# Redesigning a minibinder for an AbiTii domain-containing protein

The target is an AbiTii domain-containing protein: MGQKAQIRSDELLRQLEHLRHTAQDPSLLLWLQRELEGYDVNDELPWYRIMECRQRGLFMQHGTAHQHTCQINEKCLCQRDMEQVRFLLVRGPLASYLDCHTSTLERWPDTLLLEYSKHLIPEHVCLYAWKEPIDSVREHLLLGISSLLKQYVPSMHREMENPNRTLRSIQHRHWSV

Starting minibinder: MEELEDIKESLIGYVKNGYISAPYAVAALLSGIFAEGVSEELKEKVREVLEKHKDESAEEIFDRVVEEVRKYLS

All structures here are computer models, and every effect on binding is predicted from them rather than measured.

## Tyr14Lys

The first candidate puts lysine in place of binder Tyr14, which sits in helix 1, lies against target Leu58, Gln67 and Tyr128, and hydrogen-bonds to Gln67. The substitution is expected to reduce affinity sharply relative to the parent, meaning the best design so far. No reliable bound structure emerges, probably because a flexible, charged chain cannot replace the ring's broad surface. The starting design remains the parent.

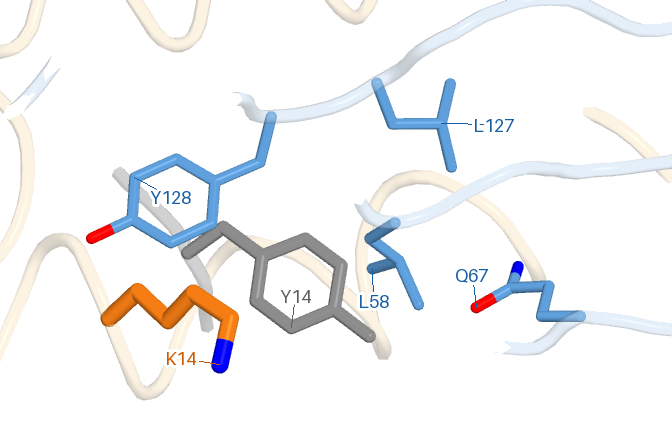
Tyr14Lys, with the old side chain in gray, the new one in orange, and target Leu58, Gln67, Leu127 and Tyr128 in blue. Each close-up shows one of several predicted models, with close polar atoms joined by dashes; the description keeps to bonds found in a majority of the models.

## Leu11Ile and Ala35Glu

Binder Leu11, in helix 1, rests on target Leu127, while loop residue Ala35 meets target His62. Changing both is expected to hurt badly, and the binder's placement becomes uncertain. Either isoleucine's branching near the backbone or glutamate's size and charge could be responsible.

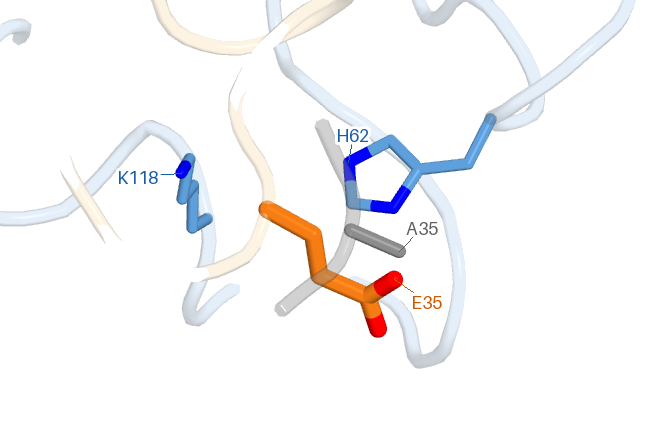
Ala35Glu beside target His62 and Lys118.

## Glu3Lys

Glu3, early in the binder's first helix, only grazes target Gly63, Thr64 and Ala65. Reversing its charge is expected to reduce affinity greatly. The candidate has no dependable binding mode, a loss that such light contacts do not explain, although the negative charge may matter.

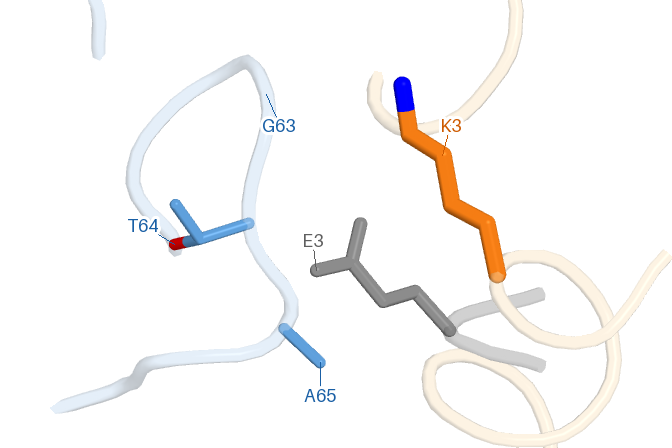
Glu3Lys near target Gly63, Thr64 and Ala65.

## Asp6Lys

One helical turn along, binder Asp6 brushes target Ala65. This charge reversal is expected to enhance affinity. Lys6 now packs against Ala65, and binder Glu3 gains a hydrogen bond to that alanine's backbone. Lysine's longer hydrocarbon stem probably reaches a surface that aspartate cannot, and its charge may help position Glu3. This candidate becomes the parent.

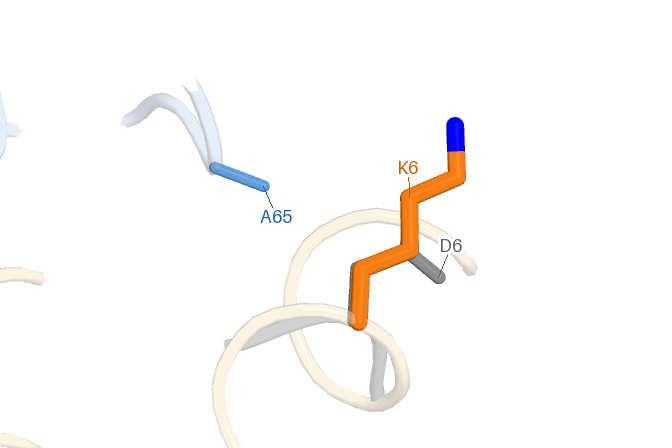
Asp6Lys next to target Ala65.

## Lys6Asp, Ile7Leu and Tyr14Leu

Three residues of binder helix 1 change together. Lys6 contacts target Ala65, Ile7 contacts target Met60, Thr64 and Ala65, and Tyr14 contacts target Leu58, Gln67 and Tyr128. The combination is expected to hurt severely and yields no convincing complex. It undoes the previous gain, reshapes one packing side chain and removes an aromatic ring, any of which could contribute.

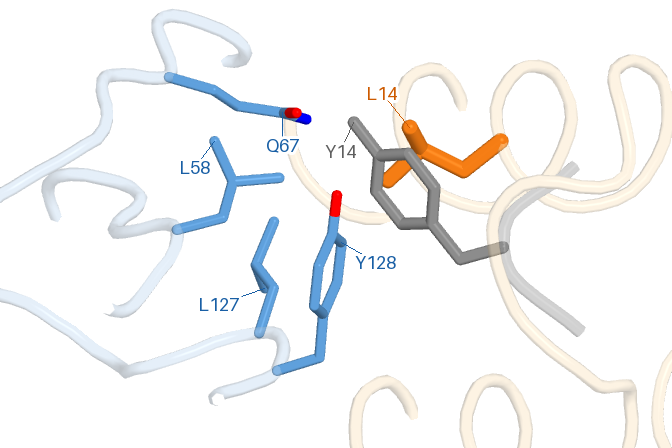
Tyr14Leu overlaid on the parent's pose, with target Leu58, Gln67, Leu127 and Tyr128.

## Tyr14Trp

Here a larger aromatic replaces binder Tyr14 at its site on target Leu58, Gln67 and Tyr128. A steep reduction in affinity is expected, and the binder cannot be placed with confidence. Aromatic character alone seems insufficient: tryptophan has a different outline and lacks tyrosine's hydroxyl, so it may fit poorly or miss the hydrogen bond to Gln67.

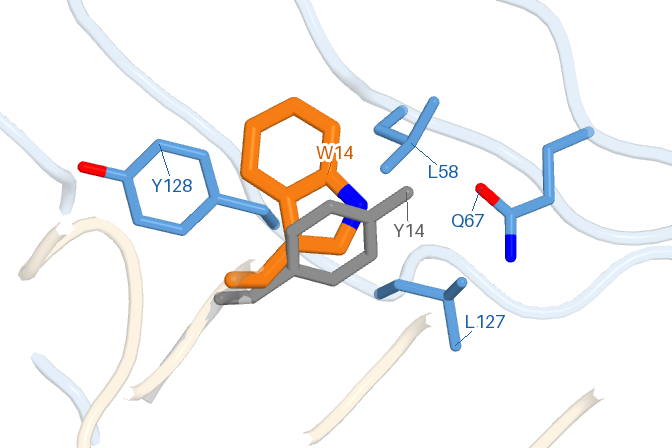
Tyr14Trp among target Leu58, Gln67, Leu127 and Tyr128.

## Tyr14Ser and Gly18Glu

This candidate removes the binder ring that lies against target Leu58, Gln67 and Tyr128. It also adds a side chain at loop residue Gly18, whose backbone hydrogen-bonds to target Arg107. The pair is expected to hurt greatly, leaving no trustworthy contacts to inspect. Serine is probably too short to stand in for tyrosine, and glutamate may restrict a loop shape that glycine allows.

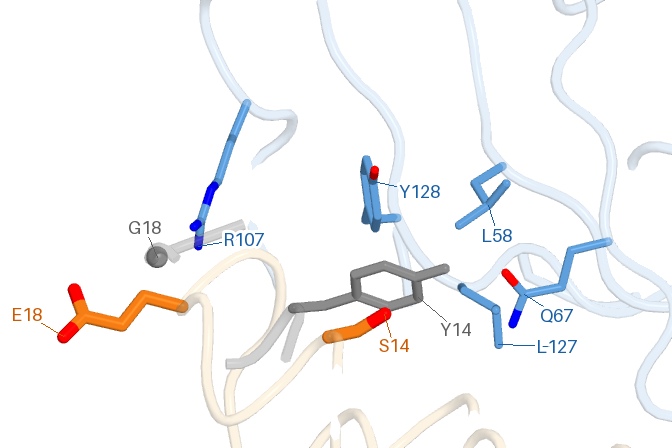
Tyr14Ser and Gly18Glu with target Leu58, Gln67, Arg107, Leu127 and Tyr128.

## Lys6Leu, Ala28Leu and Ser31Phe

Binder Lys6 leans on target Ala65. In helix 2, Ala28 lightly touches target Val125 and Leu127, and Ser31 sits against target Lys118 and Val125. Placing large hydrophobic residues at all three positions is expected to reduce affinity markedly. The bound arrangement is unresolved. Crowding along helix 2 is plausible, but its effect cannot be separated from the loss of Lys6.

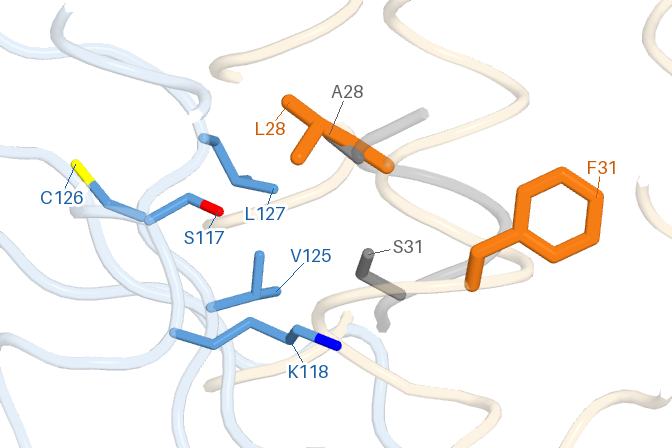
Ser31Phe and Ala28Leu overlaid on the parent's pose, with target Ser117, Lys118, Val125, Cys126 and Leu127.

## Pro23Ile and Tyr24Phe

In binder helix 2, Pro23 has no lasting contact with the target. Its neighbor Tyr24 nestles against target Leu113, Leu114 and Ser117 and hydrogen-bonds to the backbone of target Cys126. These substitutions are expected to hurt substantially, and no reliable complex results. Phenylalanine lacks the hydroxyl for that bond, though replacing proline could also alter the start of the helix.

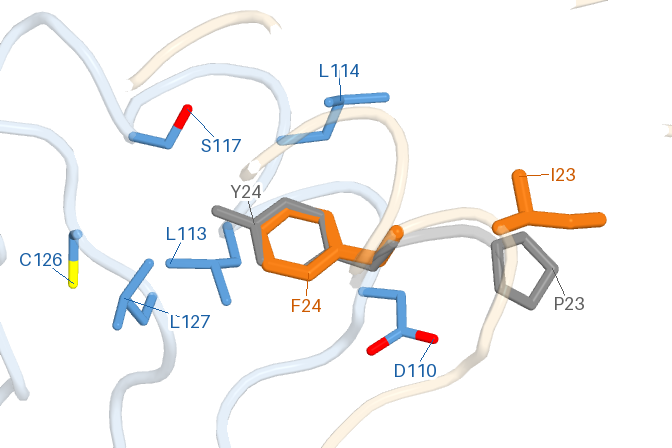
Tyr24Phe and Pro23Ile with target Asp110, Leu113, Leu114, Ser117, Cys126 and Leu127.

## Tyr14Leu and Tyr24Asp

Two binder tyrosines change at once: Tyr14, bonded to target Gln67, and Tyr24, bonded to the backbone of target Cys126. The expected result is a large reduction in affinity, with the binding mode in doubt. Both rings are gone, and aspartate would bring a charge beside target Leu113 and Leu114, which is probably costly.

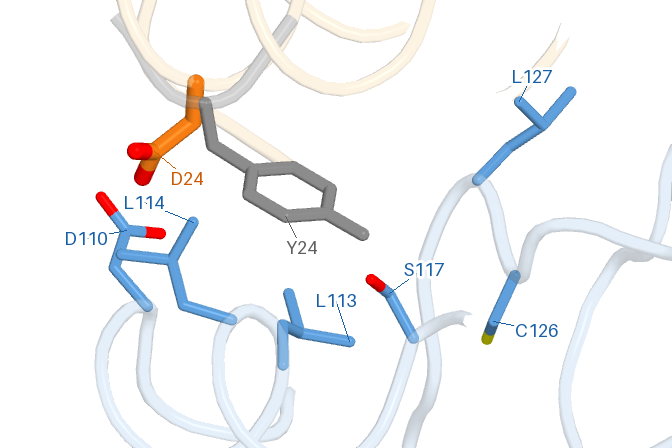
Tyr24Asp overlaid on the parent's pose, with target Asp110, Leu113, Leu114, Ser117, Cys126 and Leu127.

## Ser10Tyr and Ala28Val

Binder Ser10, in helix 1, hydrogen-bonds to target Gln67, while Ala28 skims target Val125 and Leu127. Enlarging both is expected to hurt badly. The model settles on no clear placement, perhaps because the serine's bond is lost or because one of these sites has little spare room.

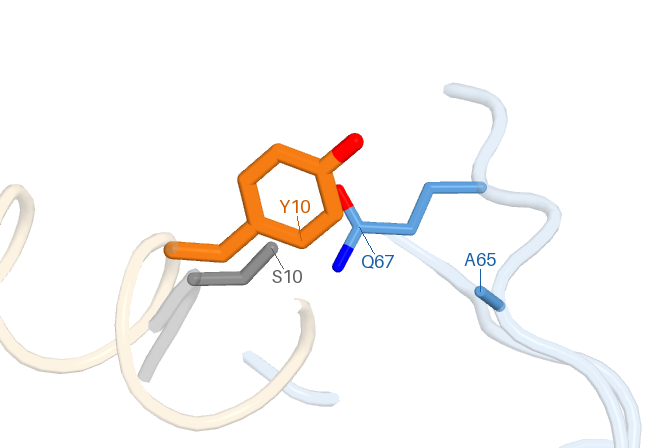
Ser10Tyr beside target Ala65 and Gln67.

## Glu3Gln

In the parent, binder Glu3 lies against target Thr64 and hydrogen-bonds to the backbone of target Ala65. Swapping in its neutral counterpart is expected to reduce affinity. Gln3 keeps the packing but loses the bond. Together with the larger penalty for lysine, this suggests that the site prefers a carboxylate, a strong hydrogen-bond acceptor. Glu3 stays.

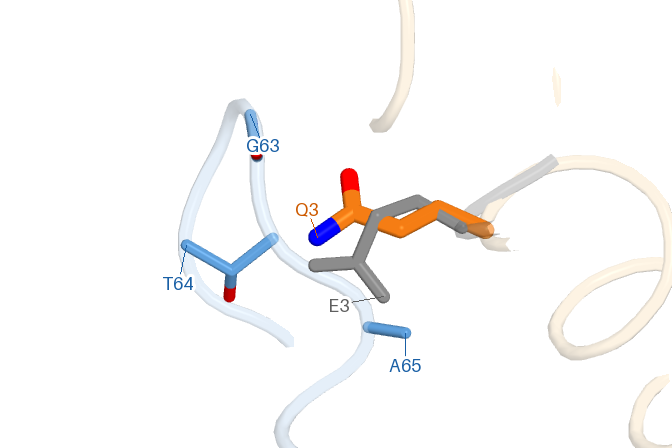
Glu3Gln near target Gly63, Thr64 and Ala65.

## Ser31Asp

This substitution adds a negative charge where binder Ser31 meets target Lys118 and Val125. Affinity is expected to stay about the same. Asp31 packs against Lys118 and forms a salt bridge with it, but no longer rests on Val125. That loss, or the cost of stripping water from the charges, may cancel the gain. The parent is unchanged.

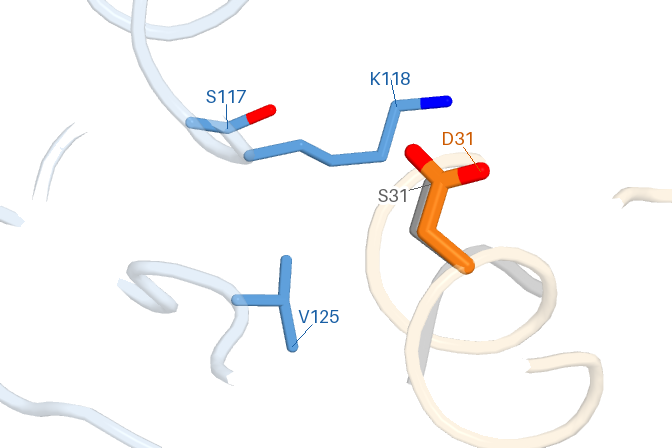
Ser31Asp with target Ser117, Lys118 and Val125.

## Ser31Asp and Ala35Pro

The same substitution beside target Lys118 and Val125 now comes with proline at binder Ala35, the loop residue touching target His62. Together they are expected to help. Asp31 again forms its salt bridge, Pro35 keeps the His62 contact, and binder Leu11 and Tyr24 gain packing against target Leu127.

Because Ser31Asp alone makes little difference, proline appears to supply the benefit, at least alongside Asp31. Its ring may stiffen the loop in a useful shape. Both substitutions carry forward.

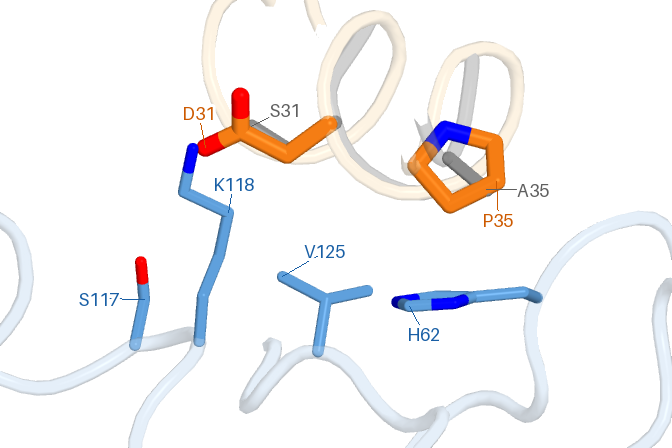
Ser31Asp and Ala35Pro with target His62, Ser117, Lys118 and Val125.

## Glu2Ser, Ala27Lys and Val49Ile

Binder Ala27, in helix 2, just reaches target Leu114. Neither Glu2, near the binder's amino terminus, nor Val49, in its third helix, touches the target consistently. The trio is expected to enhance affinity. Lys27 lies along target Leu114 and hydrogen-bonds to target Ser117, and binder Ser21 adds a backbone hydrogen bond to target Asp110.

Lysine's nonpolar stem and polar tip suit this mixed surface, making it a plausible contributor, although no candidate tests it alone. All three substitutions enter the parent.

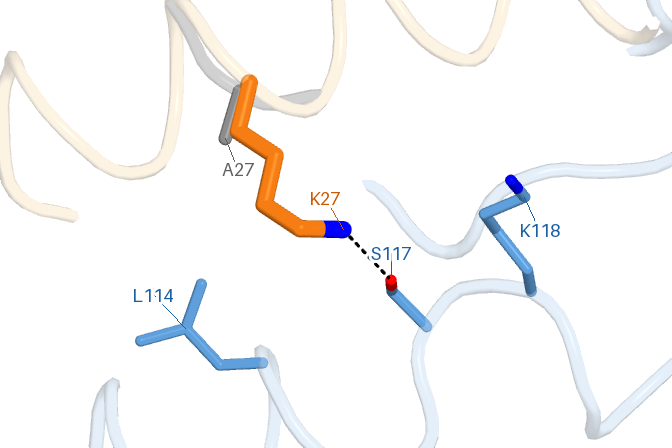
Ala27Lys beside target Leu114, Ser117 and Lys118.

## Tyr14Phe and Tyr24Ala

Binder Tyr14 now rests on target Leu58 and Tyr128 and bonds to Gln67. Binder Tyr24 covers target Leu113, Leu114 and Ser117 and bonds to the Cys126 backbone. Removing the first tyrosine's hydroxyl and the second's whole ring is expected to hurt severely. No credible complex remains. Lost packing and hydrogen bonds are likely causes, but each position's share is unknown.

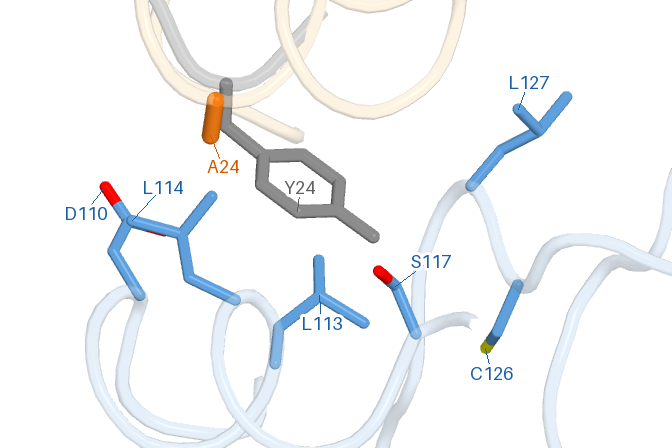
Tyr24Ala with target Asp110, Leu113, Leu114, Ser117, Cys126 and Leu127.

## Ser21Asp and Ala28Asp

Binder loop residue Ser21 hydrogen-bonds to target Asp110 through both backbone and side chain, while Ala28 makes glancing contact with target Met60, Val125 and Leu127. Aspartate at both positions is expected to reduce affinity sharply, and the interface becomes uncertain. Binder Asp21 may repel target Asp110, and Asp28 would press a charge against a nonpolar patch. Neither is kept.

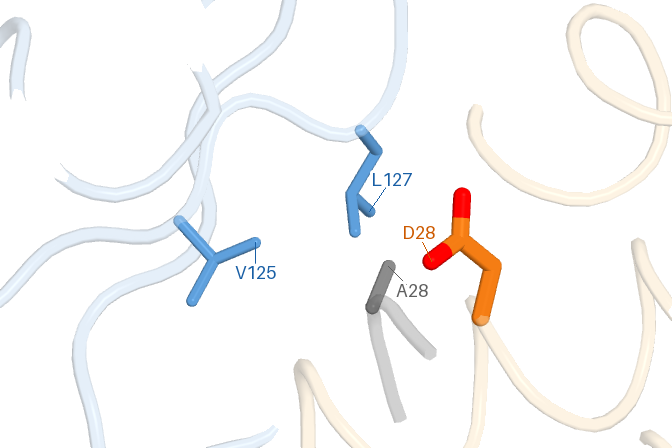
Ala28Asp facing target Val125 and Leu127.

## The final design

The best design carries Glu2Ser, Asp6Lys, Ala27Lys, Ser31Asp, Ala35Pro and Val49Ile. Together they are expected to enhance affinity greatly over the starting binder, and the interface is modelled with confidence.

Final sequence: MSELEKIKESLIGYVKNGYISAPYAVKALLDGIFPEGVSEELKEKVREILEKHKDESAEEIFDRVVEEVRKYLS

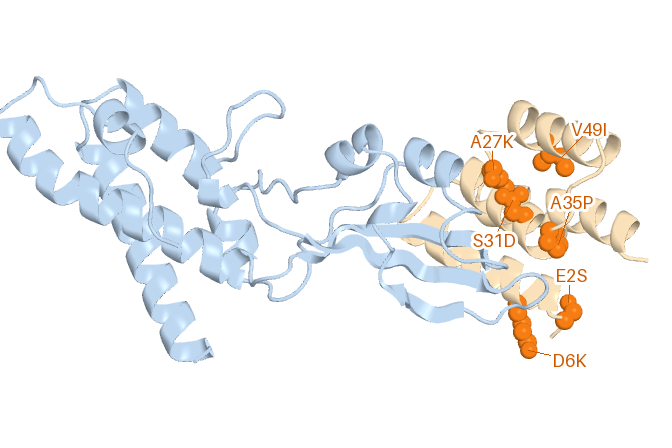
The final complex, with the target in pale blue, the binder in pale orange and the side chains that differ from the start as orange spheres.

## What this target wants from a binder

The predictions favor tyrosine at binder positions 14 and 24, each combining ring packing with a hydrogen bond. Tyr14 engages target Leu58, Tyr128 and Gln67, while Tyr24 engages target Leu113, Leu114, Ser117 and the Cys126 backbone. The evidence is firmer for Tyr14, since Tyr24 changes only in combinations.

Around these rings, binder Ile7, Leu11, Tyr19 and Ile20 supply packing across target Met60, Leu127 and Tyr128. Small binder residues provide hydrogen bonds: Ser10 to target Gln67, Ser21 to target Asp110, and the backbones of Gly18 and Gly32 to target Arg107 and Gly63, respectively.

Elsewhere on the binder, the models favor glutamate at 3, lysine at 6, proline at 35 and, less certainly, lysine at 27. Position 31 accepts serine or aspartate. The salt bridge there seems dispensable, as the final model shows Asp31 only packing against target Lys118 and Val125.

The predictions argue against replacing either key tyrosine or removing the negative charge at position 3. On the weaker evidence of combined substitutions, they also discourage bulky residues at 10 and 31, an acid at 21, and anything larger than alanine at 28.